# Substitutions in a nanobody against the F-box protein At1g48060

The starting design was a 122-residue nanobody modelled against the Arabidopsis thaliana F-box protein At1g48060.

Target: MKPQEEEEKNENMARKRSKSSSSLSIPLDIATDIFLRLPAKSVVRFSCVAKHWSSITTAPYFTNSFETRPNLLFFFKEADRFFVVTVPKPNRRPNESVSHTSSQILDSYQTPYPKHSCFTIKTESVHGLICFQRGTKPIVWNPTMRKFKPLRKPDKSWESLTVFLGYDPLERTHKVVAMPCDKASDECRILTLGSADQESWRTVKTNYKHHPSRGNRKNNYGPCRCINGVLYYLAEIDRHRLIGKFAFLGHSNVKNSLPMWVLEGEKKGEWSTYNFLPLSHYDRRLEFHFKLIGITNDGELIYVPNTVFKTFEVIYIDPIRKTFSLVKYEGVADKGFRQRNGLGEDKPLRGIQYSPNHVETLLSL

Starting nanobody: DVQLVESGGGLVQPGGSLRLSCVASGFIFDSYSMGWVRQAPGKGLEWVSDISYSGDTGYADSVKGRFAISRDNAKNTLYLQMNRLKPEDTAVYYCAAEIEITWDNEYEFDYAGQGTQVTVSS

Modelled complex:
Amino acid sequence: MKPQEEEEKNENMARKRSKSSSSLSIPLDIATDIFLRLPAKSVVRFSCVAKHWSSITTAPYFTNSFETRPNLLFFFKEADRFFVVTVPKPNRRPNESVSHTSSQILDSYQTPYPKHSCFTIKTESVHGLICFQRGTKPIVWNPTMRKFKPLRKPDKSWESLTVFLGYDPLERTHKVVAMPCDKASDECRILTLGSADQESWRTVKTNYKHHPSRGNRKNNYGPCRCINGVLYYLAEIDRHRLIGKFAFLGHSNVKNSLPMWVLEGEKKGEWSTYNFLPLSHYDRRLEFHFKLIGITNDGELIYVPNTVFKTFEVIYIDPIRKTFSLVKYEGVADKGFRQRNGLGEDKPLRGIQYSPNHVETLLSL
Amino acid sequence: DVQLVESGGGLVQPGGSLRLSCVASGFIFDSYSMGWVRQAPGKGLEWVSDISYSGDTGYADSVKGRFAISRDNAKNTLYLQMNRLKPEDTAVYYCAAEIEITWDNEYEFDYAGQGTQVTVSS
Repeated sequence: MKPQEEEEKNENMARKRSKSSSSLSIPLDIATDIFLRLPAKSVVRFSCVAKHWSSITTAPYFTNSFETRPNLLFFFKEADRFFVVTVPKPNRRPNESVSHTSSQILDSYQTPYPKHSCFTIKTESVHGLICFQRGTKPIVWNPTMRKFKPLRKPDKSWESLTVFLGYDPLERTHKVVAMPCDKASDECRILTLGSADQESWRTVKTNYKHHPSRGNRKNNYGPCRCINGVLYYLAEIDRHRLIGKFAFLGHSNVKNSLPMWVLEGEKKGEWSTYNFLPLSHYDRRLEFHFKLIGITNDGELIYVPNTVFKTFEVIYIDPIRKTFSLVKYEGVADKGFRQRNGLGEDKPLRGIQYSPNHVETLLSL
Repeated sequence: DVQLVESGGGLVQPGGSLRLSCVASGFIFDSYSMGWVRQAPGKGLEWVSDISYSGDTGYADSVKGRFAISRDNAKNTLYLQMNRLKPEDTAVYYCAAEIEITWDNEYEFDYAGQGTQVTVSS
């Protein structure tokens, strides 16, 4: 039985139980177990059916226990609309060093885009959330729940800033970190999402004055990672790139290798350097049409097209096993998708933003 | 050194035709998506047409049906056949590699040429 069929069957069973009698109740533990196995969109739908079901799926125990597999999220703007698509990450390597496969999208939707174009810089997806900046105003997005939450400006006097998103596994909370980026500072602002009392910015001193490095077009993700509650990022101090501990993918002038620095273990200051083959090693024709956007939790390099014409293809490279996998995702950028979404058939899709390692979360913003 | 050299522009009457060429050097041409952007006097950049490394084409609505983009990978050359030209097609036409239009509608390219002038007037 496919997951879609199981999902639909479970939805129907839940609706039948709700309709059959108000005097009959499903034991809380059983209902919770059923809901925890459903896709996020099914859980949201069931929470709209009955108040009892909504109380189960919105409870902290449930939202903290709900997990899905990581996938690739991408989104783009066309005219006044915001398009969001989720595709599955391949779970297993083929036995071959090179493979070409096809896959179907998991989900897609569109929503009205805010009247003013404002989403220029984003964080990577961290436990199902993404944070954007509209100038100096951070905006948190839950793609699963399709909700945006604007936050107060971290500091009214800052003319520019960089936002980071982290997750504290002990508190099970997201934290938004803001730093000024136009001049060095020894202060940052931190806001904890989902606090029952209030969500306000607090000031935290750093060890010395710095400012984070800015991203560029080819690096849609500033080198920033959250690992076990520790935020790692690149910064600039006196013309040297120092501060913090980070794992990042280098873009290098080295013709035959792609360097990656990895933090080893929990000991301070232990870094290893790995050199990986460039995309041209596997297929010369693809070298400059695809860009490296990140690495999966399984250690795979992810390359995406700069511009999407009629096909949507993603390249996954396992740098350890030296394998190359190209996946063509059906239901994206093709004639059917364009017609269903009112997109031009002869206009390439552009300005696409990607978020690897995205998981679904039911967190209420 | 990477170079993109456009040619084929000039003065033409409304309804006329021109064929632009762009000769590329210093990079692996057949690995790049190539295209044309234009800039009318006093205006910003406007995307005209693209052709992917695999031959897929795209056109702006303003030129669809009148312009045809093509490439000859053996000659490292990009072409734009422009038919039924209108005065509003008057612009400097730039050859570019890997045209990207960012989230806030700014143009970025891996490489771009110096441009060739096309003037459509009677």

Residues are numbered sequentially along each chain, not by an antibody scheme. The nanobody's W103 sat among target aromatics, including F75, F82, Y113 and F119. Its D50 paired with target R350, while S31, Y32 and Y53 lay against the target's R284–H289 helical stretch. All structures and outcomes were computed, not measured.

## Step 1: G58→Y + E98→F

Binder G58 grazed target D346 and P348, and E98 hydrogen-bonded to target N306. The variant lost predicted affinity and was dropped. It could not be placed reliably, so contacts cannot show which aromatic was responsible.

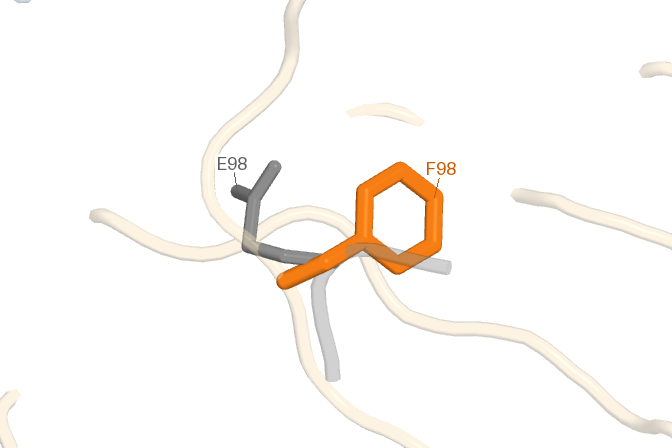
E98→F, with the old binder overlaid on the new pose: old side chain gray, new orange, and no target residue (otherwise blue) near enough to draw. Each close-up shows one of several predicted models, with close polar atoms joined by dashes; the description keeps to bonds found in a majority of the models.

## Step 2: I28→T + E98→Q

Binder I28 rested against target R284, and E98 bonded to target N306. Predicted affinity improved on the start, and both substitutions were kept.

T28 made no lasting contact, Q98 hydrogen-bonded to the backbone of target F288, and binder E100 settled against target N306. Unlike glutamate, glutamine can donate a hydrogen bond to a backbone carbonyl. This may have helped, although neither substitution was tested alone.

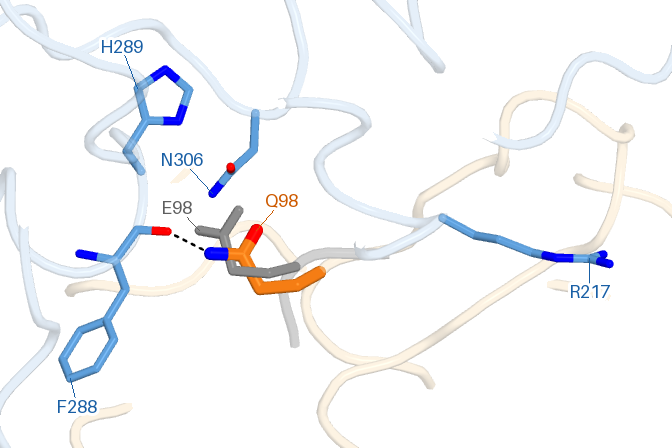
E98→Q beside target R217, F288, H289 and N306.

## Step 3: Q98→E + I99→F + Y107→W

Binder Q98 bonded to target F288, the I99 backbone bonded to target R350, and Y107 had no stable partner. The combination was predicted to reduce affinity sharply and was discarded. No dependable pose emerged; a bulky ring at 99 may have disturbed the loop.

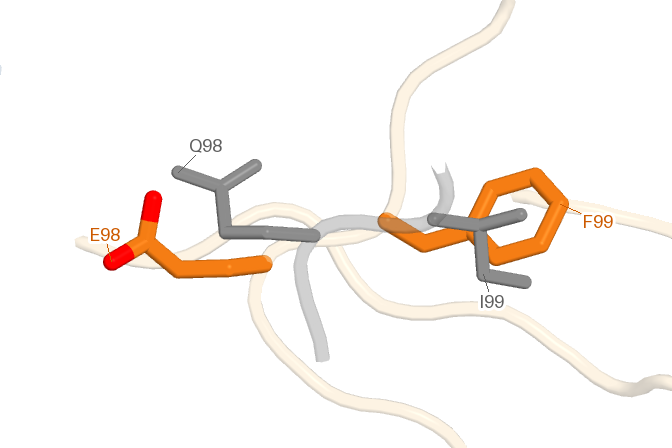
Q98→E + I99→F, with the old binder overlaid on the new pose and no target residue within drawing range.

## Step 4: S52→V + I99→E

Binder S52 lay against target F309, and I99 made its backbone bond to target R350. With both replaced, modelled binding was far weaker, and neither change was kept. The pose was uncertain. Like phenylalanine, glutamate may have failed to support the loop's shape, though V52 could also have been responsible.

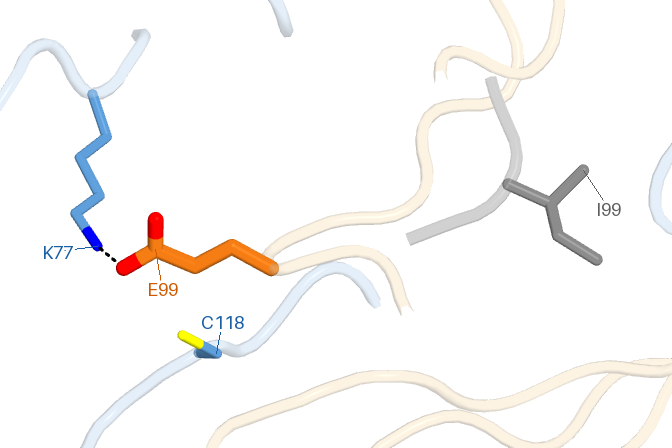
I99→E near target K77 and C118, with the old binder overlaid on the new pose.

## Step 5: T28→I + Q98→E + Y107→W

Of these binder residues, only Q98 had a steady partner, target F288. The variant matched the best design so far in predicted affinity and was not adopted.

E98 returned to target N306, and W107 packed against target R350. The new packing may have offset the reversal of step 2. Tolerance of E98 and W107 here also pointed to F99 as the likely problem in step 3.

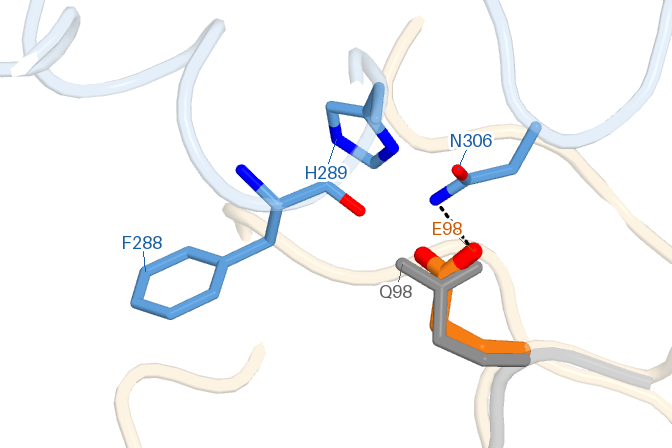
Q98→E beside target F288, H289 and N306.

## Step 6: Y107→W + E108→T

Binder Y107 lacked a regular contact, and E108 only brushed target K218. Computed affinity improved over the best design so far, and both substitutions were carried forward.

W107 again lay against target R350, while T108 had no consistent partner. A broad indole suits arginine's flat, charged group, making this the likelier explanation, though T108 may have contributed.

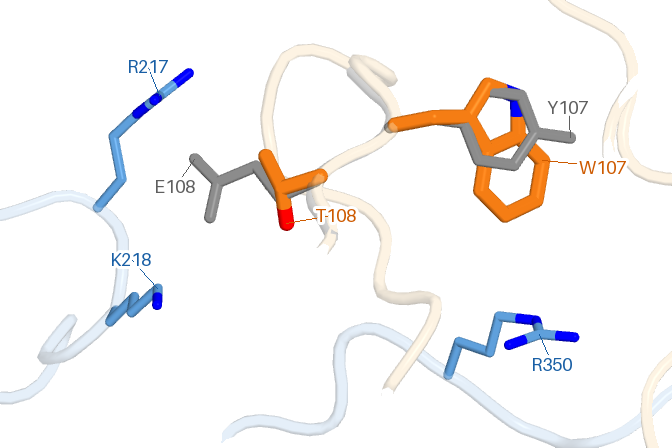
Y107→W + E108→T with target R217, K218 and R350.

## Step 7: S31→Y + G58→R

Binder S31 nestled against target R285 and F288, and G58 skimmed target F309, D346 and P348. The pair was predicted to weaken binding greatly and was rejected. Without a trustworthy pose, crowding is only a guess, but both variants that enlarged G58 fared worse.

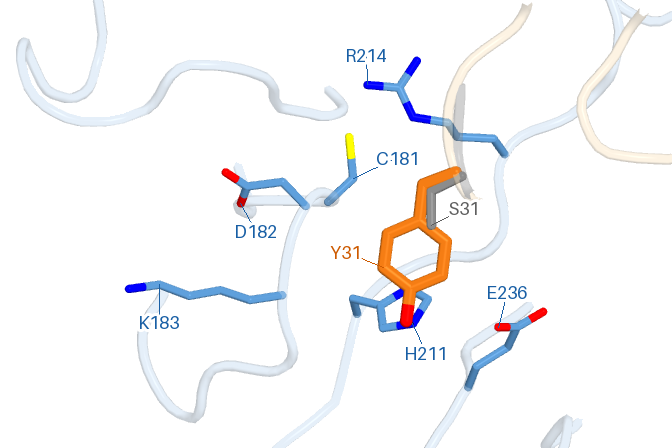
S31→Y near target residues including C181, H211 and R214, with the old binder overlaid on the new pose.

## Step 8: S54→R + E106→Q

Binder S54 had no firm contact, whereas E106 formed a salt bridge with target R217. With these substitutions, expected binding was about the same, so the step 6 design stood.

R54 paired with target E313, while Q106 lost the link to R217. One salt bridge plausibly compensated for the other.

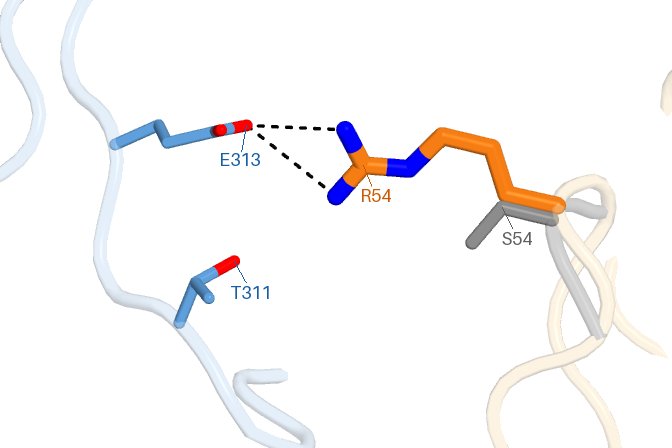
S54→R beside target T311 and E313.

## Step 9: Q98→E + T102→V + T108→E

Binder Q98 bonded to target F288, T102 grazed target R217, and T108 had no steady partner. The variant suffered a large loss of predicted affinity and was set aside.

Its placement was unreliable. Both glutamates had been accommodated in step 5, which cast suspicion on V102. Threonine's hydroxyl may help shape the loop beside W103.

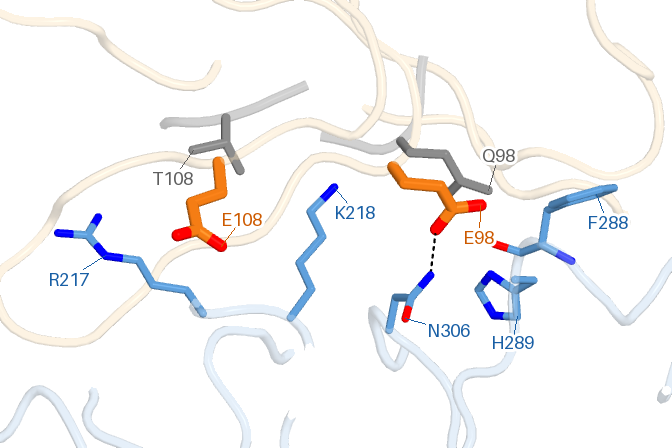
Q98→E + T108→E with target R217, K218, F288, H289 and N306.

## Step 10: T28→I + S54→R + D104→E

Binder T28 and S54 lacked stable contacts, and D104 just reached target C118. Predicted affinity rose, making this the best design so far.

R54 bridged to target E313, this time with binder E106 retained. The longer E104 packed against target T120, while I28 only brushed target R284. The added bridge and packing probably mattered most, but their shares were not separated.

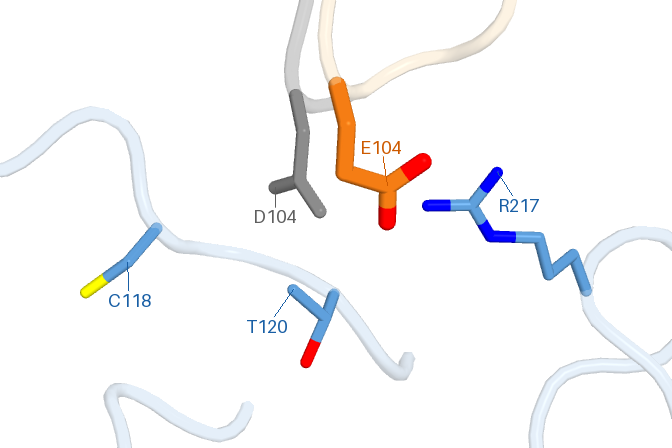
D104→E beside target C118, T120 and R217.

## Step 11: I28→T + S31→T + T57→K

Binder I28 and T57 lightly touched target R284 and F309, respectively. S31 hydrogen-bonded to target R284 and H289 and packed against R285 and F288. The substitutions were predicted to preserve affinity and were not kept.

T31 lost the R284 bond, and K57 made only glancing contacts. Gains elsewhere, including binder W103 against target I121, may have compensated.

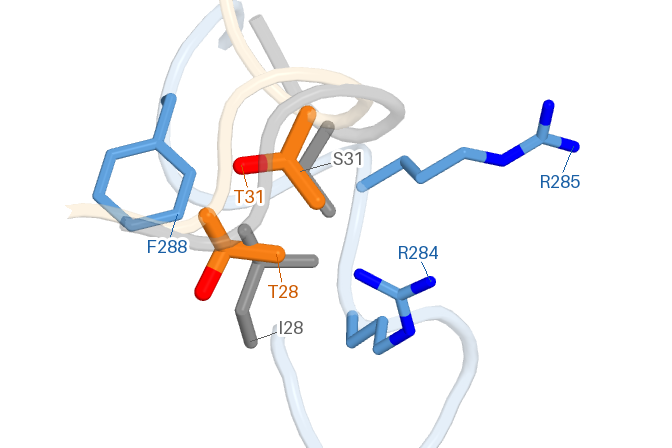
S31→T + I28→T with target R284, R285 and F288.

## Step 12: I28→T + N105→G

Binder I28 and N105 made marginal contact with target R284 and K77, respectively. With both replaced, modelled binding was similar, and the step 10 design remained. T28 still grazed R284 and G105 had no persistent contact, suggesting that neither position contributed much.

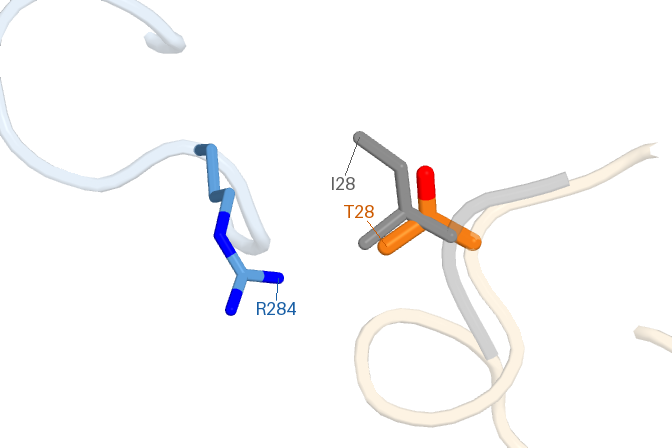
I28→T beside target R284.

## Step 13: S31→T + T108→Q

Binder S31 engaged the target helix, while T108 lacked a partner. Predicted affinity was level with the best design so far, which was retained.

T31 kept its backbone bond to target H289 and packed against R284 and R285; Q108 skimmed target R217. Position 31 apparently had room for an extra methyl group.

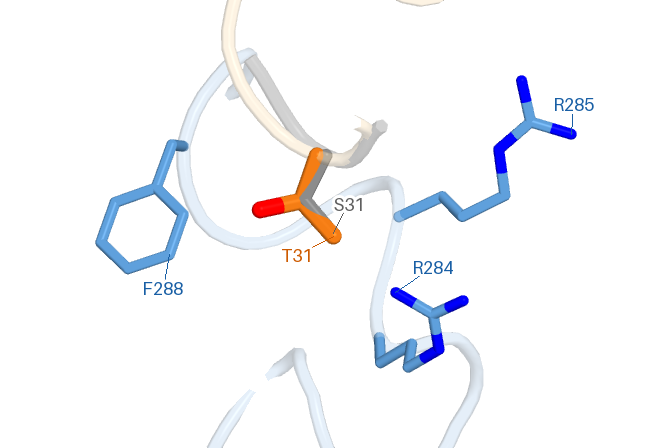
S31→T with target R284, R285 and F288.

## Step 14: I28→T + N105→G + E106→Q

Binder I28 and N105 were peripheral, while E106 paired with target R217. Computed affinity showed no clear change, and the variant was not adopted. Q106 gave up the salt bridge, so comparison with step 12 suggests that this bridge, also traded away in step 8, was worth little.

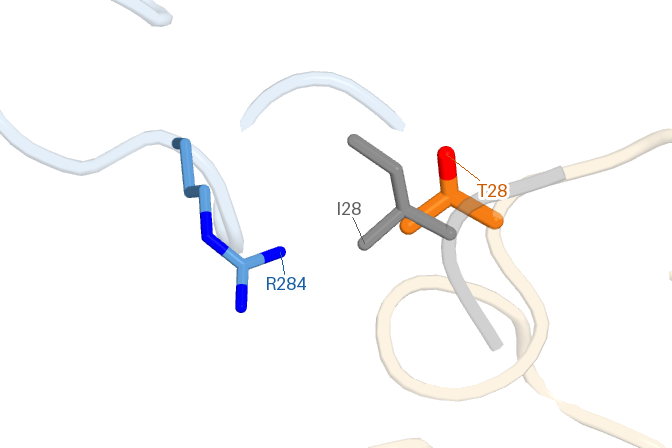
I28→T next to target R284.

## What this target wants

The best design overall came from step 10. It carried S54→R + E98→Q + D104→E + Y107→W + E108→T and was predicted to bind far better than the start, with moderate confidence in its interface.

Final nanobody: DVQLVESGGGLVQPGGSLRLSCVASGFIFDSYSMGWVRQAPGKGLEWVSDISYRGDTGYADSVKGRFAISRDNAKNTLYLQMNRLKPEDTAVYYCAAQIEITWENEWTFDYAGQGTQVTVSS

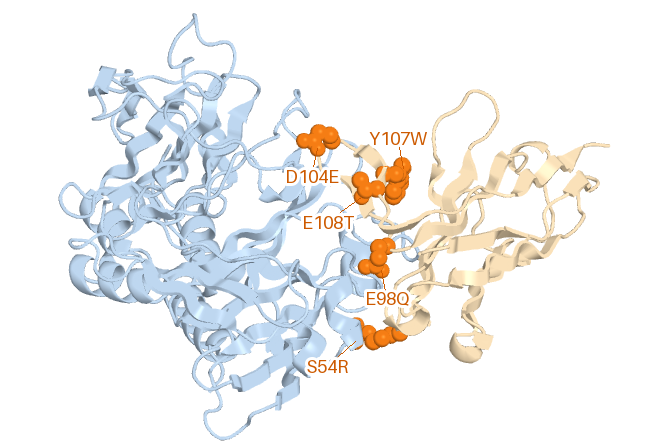
The final complex, with the target pale blue, the binder pale orange and side chains differing from the start as orange spheres.

The predictions favor keeping binder W103 in the target's aromatic cluster and surrounding target R350 with an acid, D50, and the nonpolar W47, I101 and W107. They also favor a neutral amide at binder position 98 for the target's F288 backbone, arginine at 54 for target E313, and glutamate at 104 to reach target T120, although each arrived with other substitutions.

Binder position 31 suits a small hydroxyl side chain, while 28, 57, 105, 106 and 108 appear permissive. The predictions disfavor bulky residues at 58 and replacement of I99 or T102, with the caution that these were tested only in combinations.